Designing a Minibinder for Flagellar FliJ

The surface that the binder covers on the flagellar FliJ protein from Derxia is helical, with aromatic and aliphatic side chains bordered by charged and polar ones. The binder is a small helical protein of 63 residues. Every structure and outcome here is computed, and none has been confirmed by experiment.

Target sequence: MAQSRMTGIPNAAAFSHLIERAADERDNAARALANASLLRDDSRNKVEMLETYRRDYLQRMRDGMERVDGPGALAQFGAFVAKLEGAIKQQTEDYAFREQVVAKARAIVLEAERKLRSLETYVARKEAIADLKAARRESKLNDEFAQRIAMTRLAAAGDHA

Starting binder: MTEEERRAAYEEAAEELRELLEEYLEDPSGGDDFSDYTRLEAEIMLKILDQFSGYEAYQIFFA

Structure prediction before any mutation:
Amino acid sequence: MAQSRMTGIPNAAAFSHLIERAADERDNAARALANASLLRDDSRNKVEMLETYRRDYLQRMRDGMERVDGPGALAQFGAFVAKLEGAIKQQTEDYAFREQVVAKARAIVLEAERKLRSLETYVARKEAIADLKAARRESKLNDEFAQRIAMTRLAAAGDHA
Amino acid sequence: MTEEERRAAYEEAAEELRELLEEYLEDPSGGDDFSDYTRLEAEIMLKILDQFSGYEAYQIFFA
């Protein structure tokens, strides 16, 4: 630890842990978004089912209403329709709420992705600089080796001359 | 009463309601508890009980 600070080079292992944690946070956010999306889709399906039940009920009762006598049948008809319409209103509001939850979950995923990408970009830049430095050292060592081979050959040739 | 205990109570009530509706549909003349519901309404209520939680179903039916 102290050796890394003395060289001025950040500890790459510490950034690996930060990236892993950011990736885990992104994965957790993605799972939350998926769950919110399932609940939103379920709520939409419930709205559609209730609307279908209302439409079918009204059609079946309308087809039979020309034979309906008495106020009791009309009152029951109205009460049940009111229950379906109330349910549709309430479920439609739930769907709108679920859409808001999805939007919030999506924003959290996007922020987690931005954080992860920022950390990855920083590490990639540091690795590129380190690779460049290593390539310069390797090139210098290769040049020094080639120079030694050339000087050895020149010395051997001059001794025979 | 906790929220989980309330939800469980509603699920139990919804199961009892399902049994009564099924009994009604098999023998409409023998069950008076649902005399205000037609066969079509009972069928729709059973579909709602299949698709919604007990709490949600009770809110639809009795709220």

At the start, the binder's second helix lays L40, E41, I44 and I48 along a patch that includes the target's L50, Y53, Y57 and F80. The next loop contributes F52, and the third helix adds E56, I60 and F61. Each candidate makes substitutions in the running best, initially this starting binder, and they carry forward only if it ranks better.

Problem 1. Weaker or stronger: what is predicted for the binder with L40→E and E41→I?

Solution. Much weaker, in the prediction. In the starting binder's second helix, L40 rests against the target's Y57, R60 and M61, while E41 hydrogen-bonds to the target's Y57 and Q76. The candidate cannot be placed reliably. Reversing the order of greasy and charged side chains plausibly spoils both the packing and the hydrogen bonds.

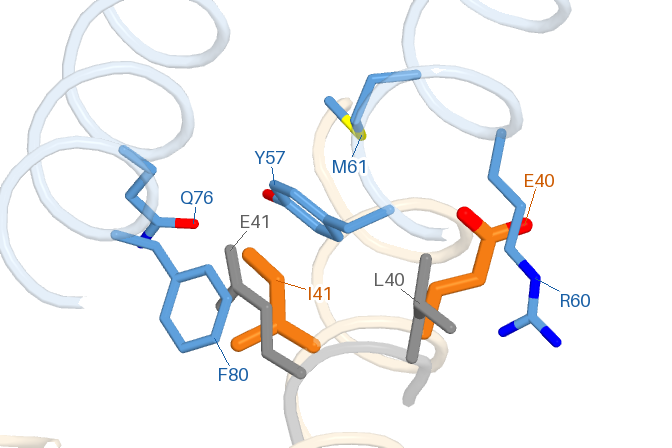
L40→E and E41→I, with old side chains in gray, new ones in orange, and target residues Y57, R60, M61, Q76 and F80 in blue. Throughout, dashed lines are the polar contacts of just the one model drawn; the description keeps to bonds found in a majority of the models.

Problem 2. Is the variant with D36→G and L40→F predicted to bind worse than the running best?

Solution. No, it is predicted to bind better, and it becomes the running best. Binder F40 lies against the target's D56, Y57 and R60, where a flat ring may fit well. In the preceding loop, G36 only grazes the target's Q76, to which D36 made a backbone hydrogen bond, and binder Y37 gains contact with the target's F80. Either substitution could account for the gain.

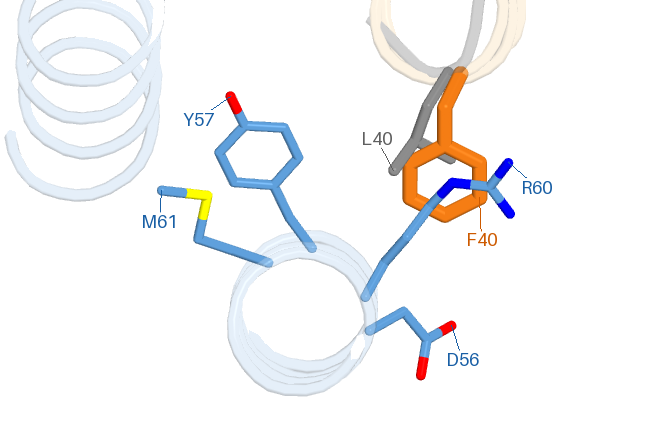
L40→F beside target residues D56, Y57, R60 and M61.

Problem 3. If we introduce Y37→F, E41→A, I48→V and I60→F, should we expect the binder to improve?

Solution. No, expect a decline. Alanine at 41 cannot hydrogen-bond to the target's Y57 and Q76, and the shorter V48 keeps the target's Y53 but loses L50. The binder's ring at 37 moves from the target's F80 to M61 and F77, while F60 adds the target's L50 and Q90. The losses seem to outweigh these additions.

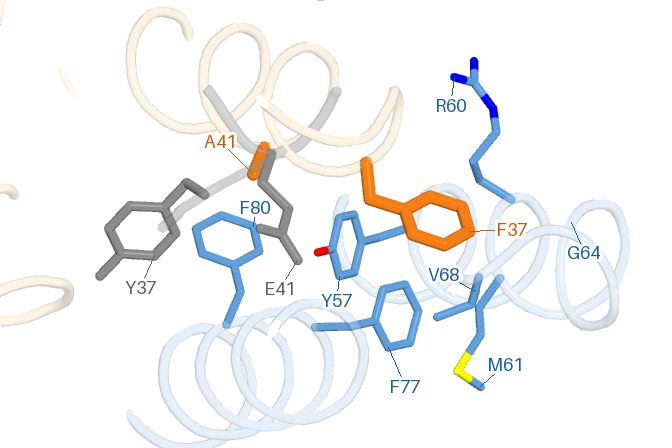
Y37→F and E41→A near target residues Y57, M61, F77 and F80, with the old binder superimposed on the new pose.

Problem 4. With F40→I and I44→P, does the modelled binder still hold onto the target as well as before?

Solution. No, it is predicted to hold on far less well, and no dependable bound arrangement emerges. Binder I44 normally nestles among the target's Y53, Y57 and F80. Proline lacks the backbone hydrogen that a helix needs, so it may distort the second helix, although losing the ring at 40 could also contribute.

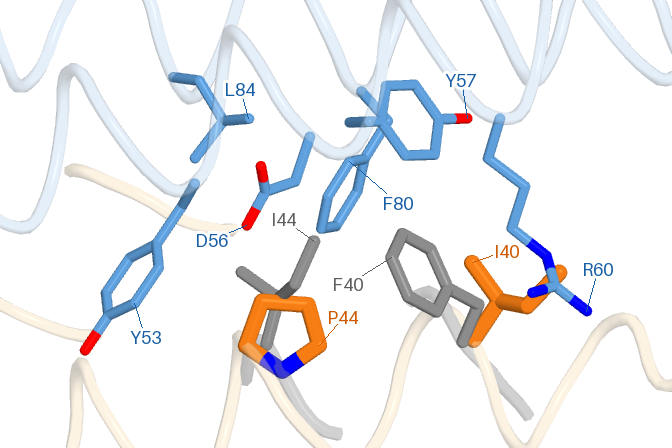
F40→I and I44→P, superimposed on the earlier pose, near target residues Y53, Y57, R60 and F80.

Problem 5. Weaker or stronger: what is predicted for the binder with F40→W and E56→L?

Solution. The prediction is much weaker. Binder W40 touches the same target residues as F40. In the third helix, L56 gives up the salt bridge to the target's K46 and touches its Q90 instead. The missing charge pair is a plausible cause, but the bulkier tryptophan may share responsibility.

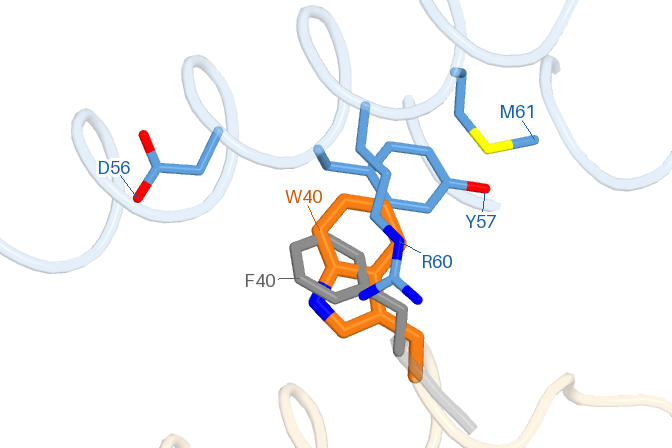
F40→W beside target residues D56, Y57, R60 and M61.

Problem 6. Is the variant with F40→W and E41→N predicted to bind worse than the running best?

Solution. Yes, far worse by prediction. The shorter, neutral N41 keeps a hydrogen bond to the target's Y57 but loses the one to Q76, and W40 no longer meets the target's D56. Binder Y37 also leaves the target's F80, while binder F34 finds the target's A73. Glutamate's reach may help seat this region.

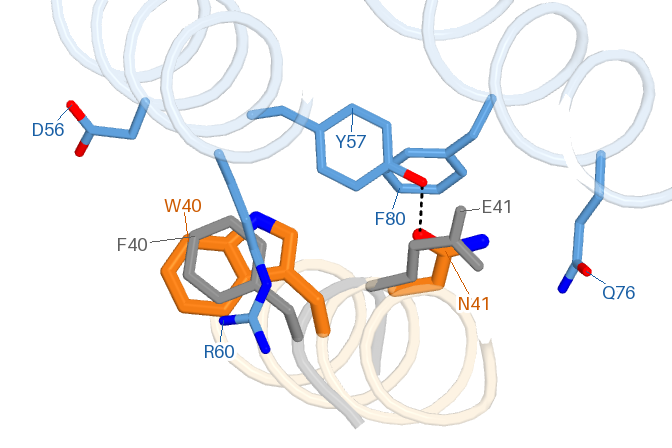
F40→W and E41→N with target residues D56, Y57, R60, Q76 and F80.

Problem 7. If we introduce D33→E and A57→T, should we expect the binder to improve?

Solution. Yes, improvement is expected, and this candidate becomes the running best. Neither loop position 33 nor third-helix position 57 touches the target consistently, before or after. Elsewhere, binder Y37 gains the target's K83, and binder M45 loses the target's F80. These contacts do not explain the gain.

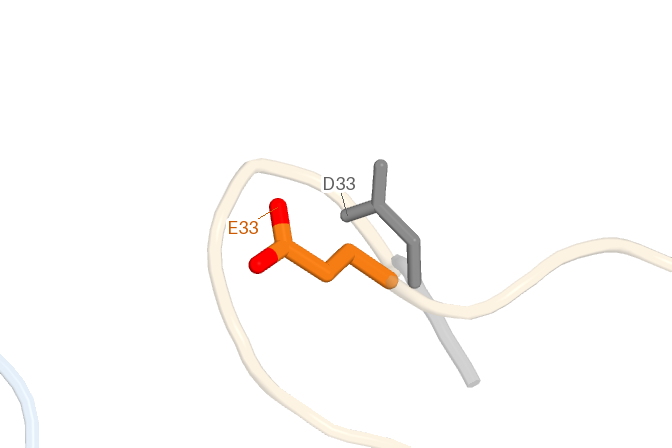
D33→E, with no target residue near enough to be drawn.

Problem 8. With Q51→E and F61→M, does the modelled binder still hold onto the target as well as before?

Solution. No, its predicted hold is far weaker. Position 51, at the end of the second helix, still touches the target's M49. Binder M61 keeps the target's F80 and also engages K83, which binder Y37 releases. Such modest shifts leave the large decline unexplained; the added charge or the lost ring could be responsible.

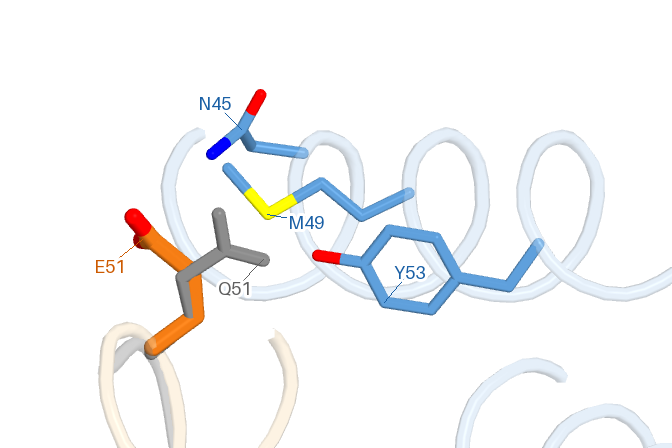
Q51→E beside target residues N45, M49 and Y53.

Problem 9. Weaker or stronger: what is predicted for the binder with F40→W, I44→K, I48→L and F61→L?

Solution. Much weaker binding is predicted, with no trustworthy placement on the target. All four original side chains make packing contacts. Lysine at 44 would bury a charge among the target's Y53, Y57 and F80, which is probably costly, though its effect cannot be separated from the others.

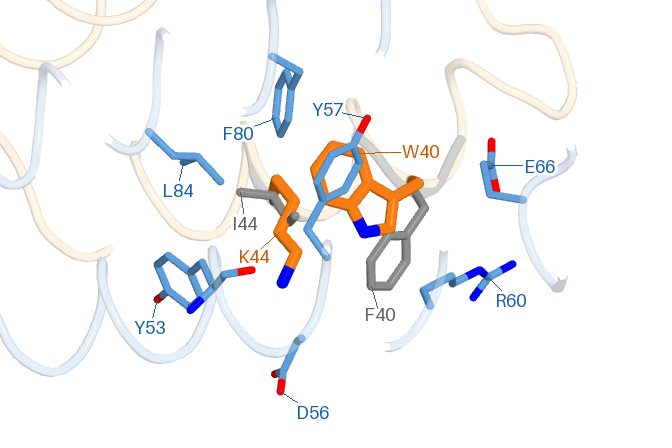
F40→W and I44→K, superimposed on the earlier pose, near target residues Y53, Y57, R60 and F80.

Problem 10. Is the variant with F40→A and Q51→G predicted to bind worse than the running best?

Solution. No, the predictions are comparable, and the running best stays. Binder A40 only brushes the target's Y57, R60 and E66, and G51 scarcely reaches the target's K46 and M49. Binder E43, however, forms a salt bridge with the target's R60, which may offset the lost packing. Neither original side chain appears indispensable.

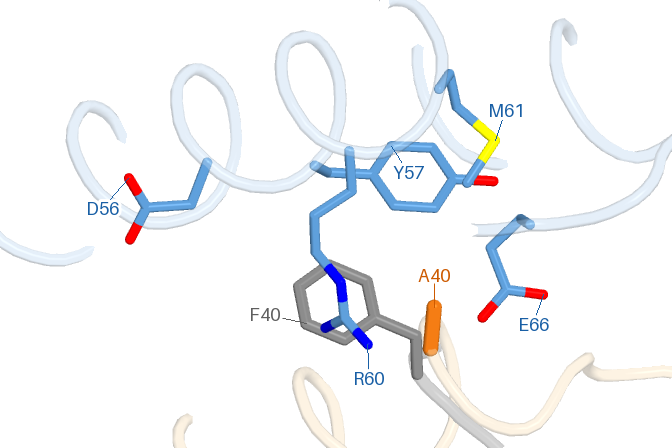
F40→A with target residues D56, Y57, R60, M61 and E66.

Problem 11. If we introduce F40→Y, K47→Y, F52→Y and F61→Y, should we expect the binder to improve?

Solution. No, expect a large decline. In the running best, all three phenylalanines lie against the target, and binder K47 leans on the target's Y53. Added hydroxyls may be awkward to bury, and a ring at 47 may crowd the interface, but the candidate's placement is too uncertain to tell.

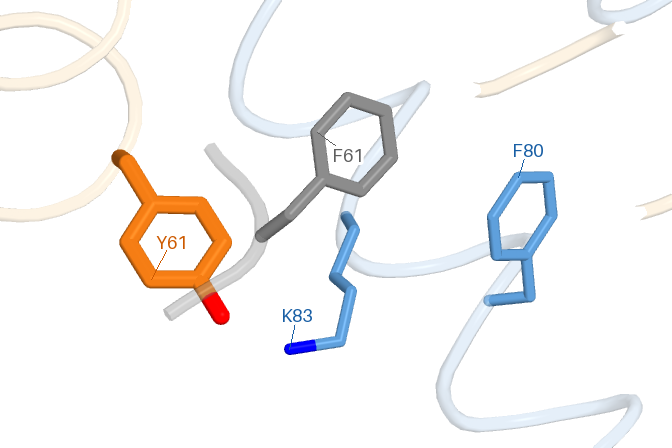
F61→Y, superimposed on the earlier pose, beside target residues F80 and K83.

Problem 12. With F40→W, Q51→I, F52→L and F61→L, does the modelled binder still hold onto the target as well as before?

Solution. No, it is expected to hold on far less well. Binder L52 abandons the target's K46 and L50, L61 loses the target's F80, and W40 slips off the target's D56 and Y57. Binder I44 also loses the target's Y53. Wider contacts from I51 and a salt bridge between binder E43 and the target's R60 apparently cannot compensate.

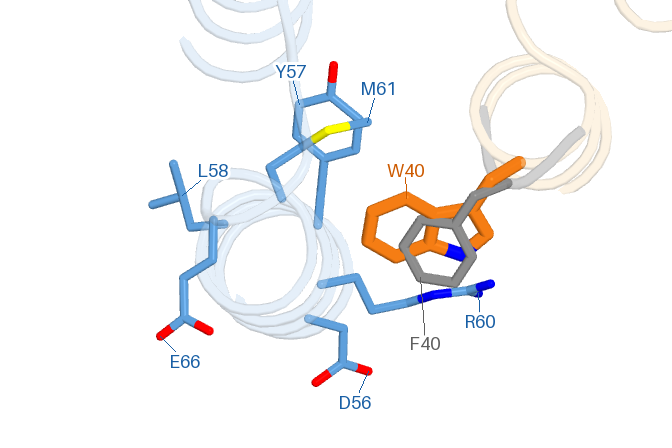
F40→W among target residues D56, Y57, R60, M61 and E66.

Problem 13. Weaker or stronger: what is predicted for the binder with T38→Y, R39→K, F40→V and F52→Y?

Solution. Weaker, as modelled. Binder Y52 keeps its packing and adds a hydrogen bond to the target's Q91, while K39 makes no lasting contact. V40 loses the target's D56, and position 38 moves from the target's E66 to Q76. Meanwhile binder G36 loses a backbone hydrogen bond to that same Q76, and binder Y37 leaves the target's F80 and K83. This loop rearrangement may cost more than the new contacts return.

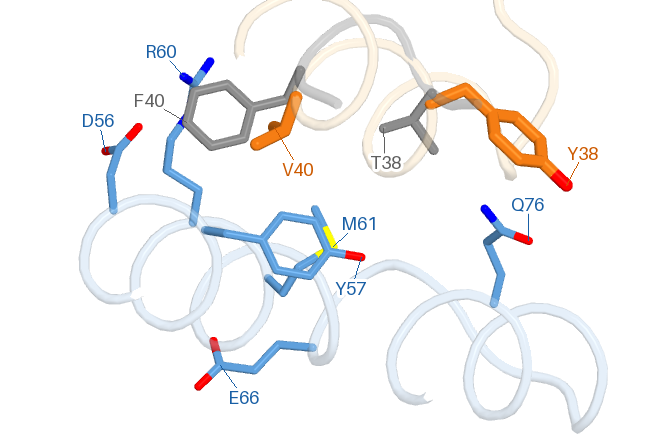
T38→Y and F40→V near target residues D56, Y57, R60, E66 and Q76.

Problem 14. Is the variant with I44→M and Q51→R predicted to bind worse than the running best?

Solution. Yes, it is predicted to bind worse. Binder M44 retains its aromatic neighbours and also reaches the target's L84. R51 forms a salt bridge with the target's D42 but comes close to its positive K46. Repulsion there, or the cost of ordering two flexible side chains, may outweigh the extra contacts.

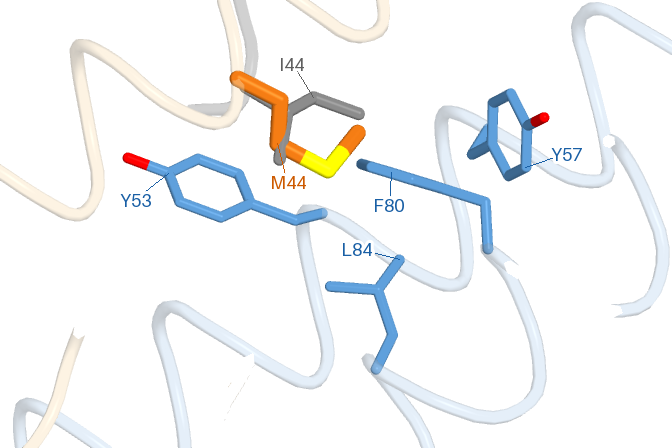
I44→M among target residues Y53, Y57, F80 and L84.

Problem 15. If we introduce Y37→W and Q51→R, should we expect the binder to improve?

Solution. No, expect a steep decline. Binder Y37 rests on the target's F80 and K83, whereas W37 merely skims the target's Q76, suggesting that the larger ring fits poorly. R51 again pairs with the target's D42 while approaching K46, so charge repulsion may add to the loss.

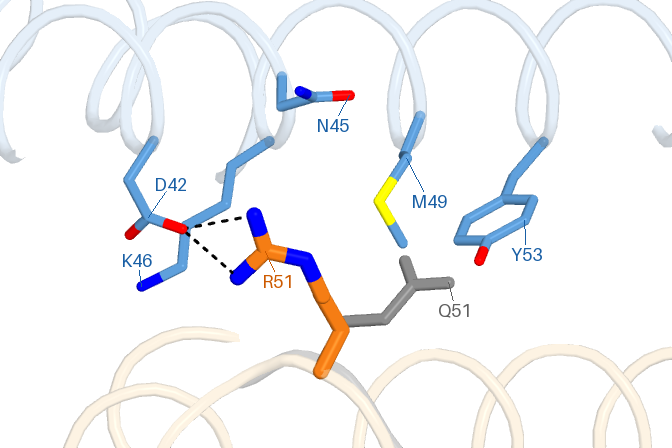
Q51→R with target residues D42, N45, K46, M49 and Y53.

Problem 16. With E22→L, A42→L, Q51→N and S53→T, does the modelled binder still hold onto the target as well as before?

Solution. Yes, and it is predicted to hold even better, so it becomes the running best. Binder N51 keeps contact with the target's M49 without adding charge, and loop residue T53 lightly touches the target's K46. L22 in the first helix and L42 in the second make no persistent target contact, and binder Y37 loses the target's K83. The contacts offer no clear explanation, though the leucines might steady the binder's own fold.

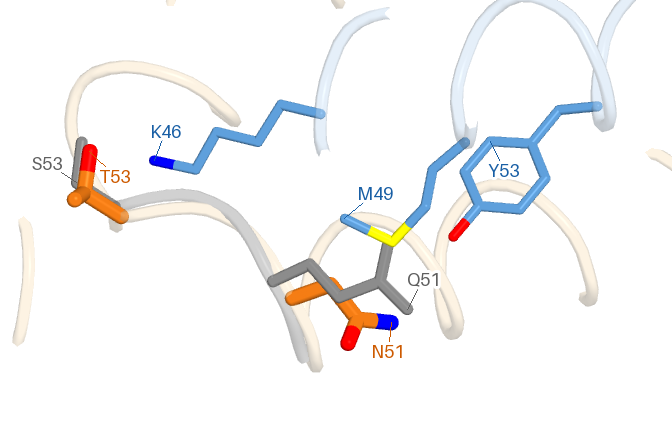
Q51→N and S53→T beside target residues K46, M49 and Y53.

Problem 17. Weaker or stronger: what is predicted for the binder with E41→K and I44→V?

Solution. Much weaker binding is expected. Binder K41 still lies against the target's Y57 and F80 but makes neither of glutamate's hydrogen bonds, and the smaller V44 no longer reaches Y57. The binder's G36 and Y37 also release the target's Q76 and F80. Both substitutions plausibly loosen the same central patch.

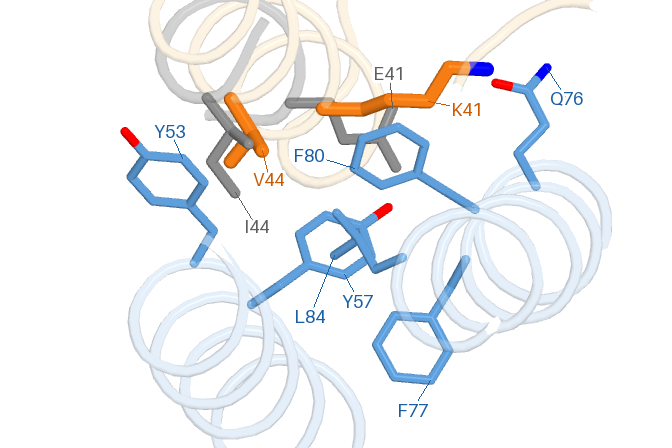
E41→K and I44→V among target residues Y53, Y57, Q76 and F80.

Problem 18. Is the variant with F52→M and I60→L predicted to bind worse than the running best?

Solution. Yes, its predicted binding is far worse. Binder F52 covers the target's K46, M49 and L50, whereas M52 finds no stable contact. L60 still touches the target's A87, but binder F61 loses its backbone hydrogen bond to the target's K83. The lost ring is a likely contributor, though a shift in the third helix may matter too.

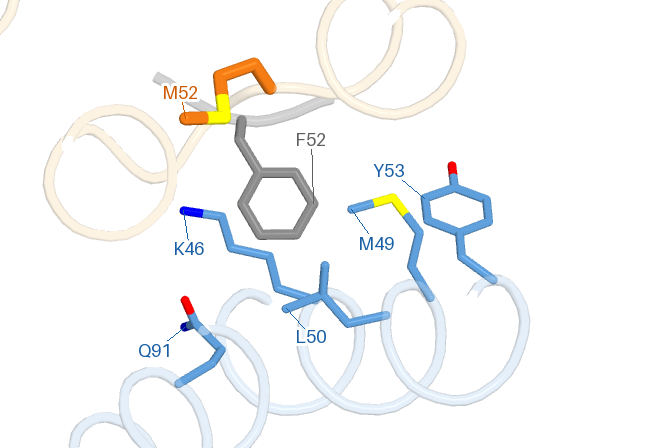
F52→M with target residues K46, M49, L50, Y53 and Q91.

The best design overall is candidate 16, which is predicted to bind far better than the starting binder. It carries D36→G and L40→F from candidate 2, D33→E and A57→T from candidate 7, and its own E22→L, A42→L, Q51→N and S53→T. Its interface is modelled with confidence.

Final binder: MTEEERRAAYEEAAEELRELLLEYLEDPSGGDEFSGYTRFELEIMLKILDNFTGYETYQIFFA

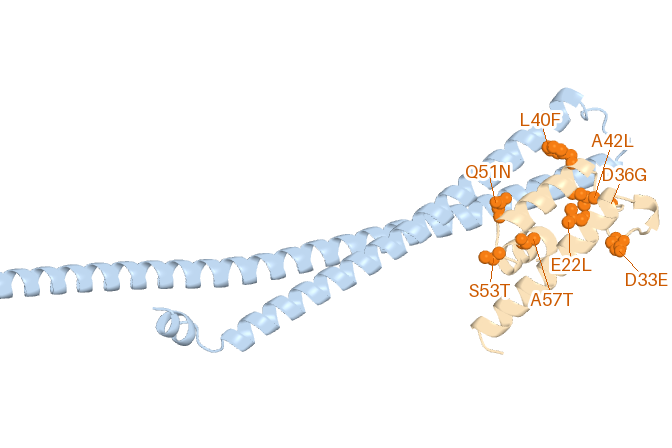
The whole final complex, with the target in pale blue, the binder in pale orange, and side chains that differ from the start as orange spheres.

What does this target want from a binder? Because every candidate combines substitutions, the preferences at single positions are inferences. The predictions favor a hydrophobic centre, with binder I44 and I48 covering the target's L50, Y53, Y57 and F80, next to a glutamate at 41 that reaches both Y57 and Q76 on the target. Around that centre they favor aromatic rings: binder F52 over the target's K46, M49 and L50, and binder Y37 and F61 against the target's F80. They also favor keeping binder E56 paired with the target's K46, and binder I60 on its A87.

Binder positions 40 and 51 are more negotiable: the best design uses phenylalanine and asparagine, but very small residues are tolerated together. The predictions argue against tryptophan at 37 or 40, either charge at 51, replacing E41 or I44, and removing the rings at 52 or 61. They favor preserving this close fit over reaching for extra contacts with larger side chains.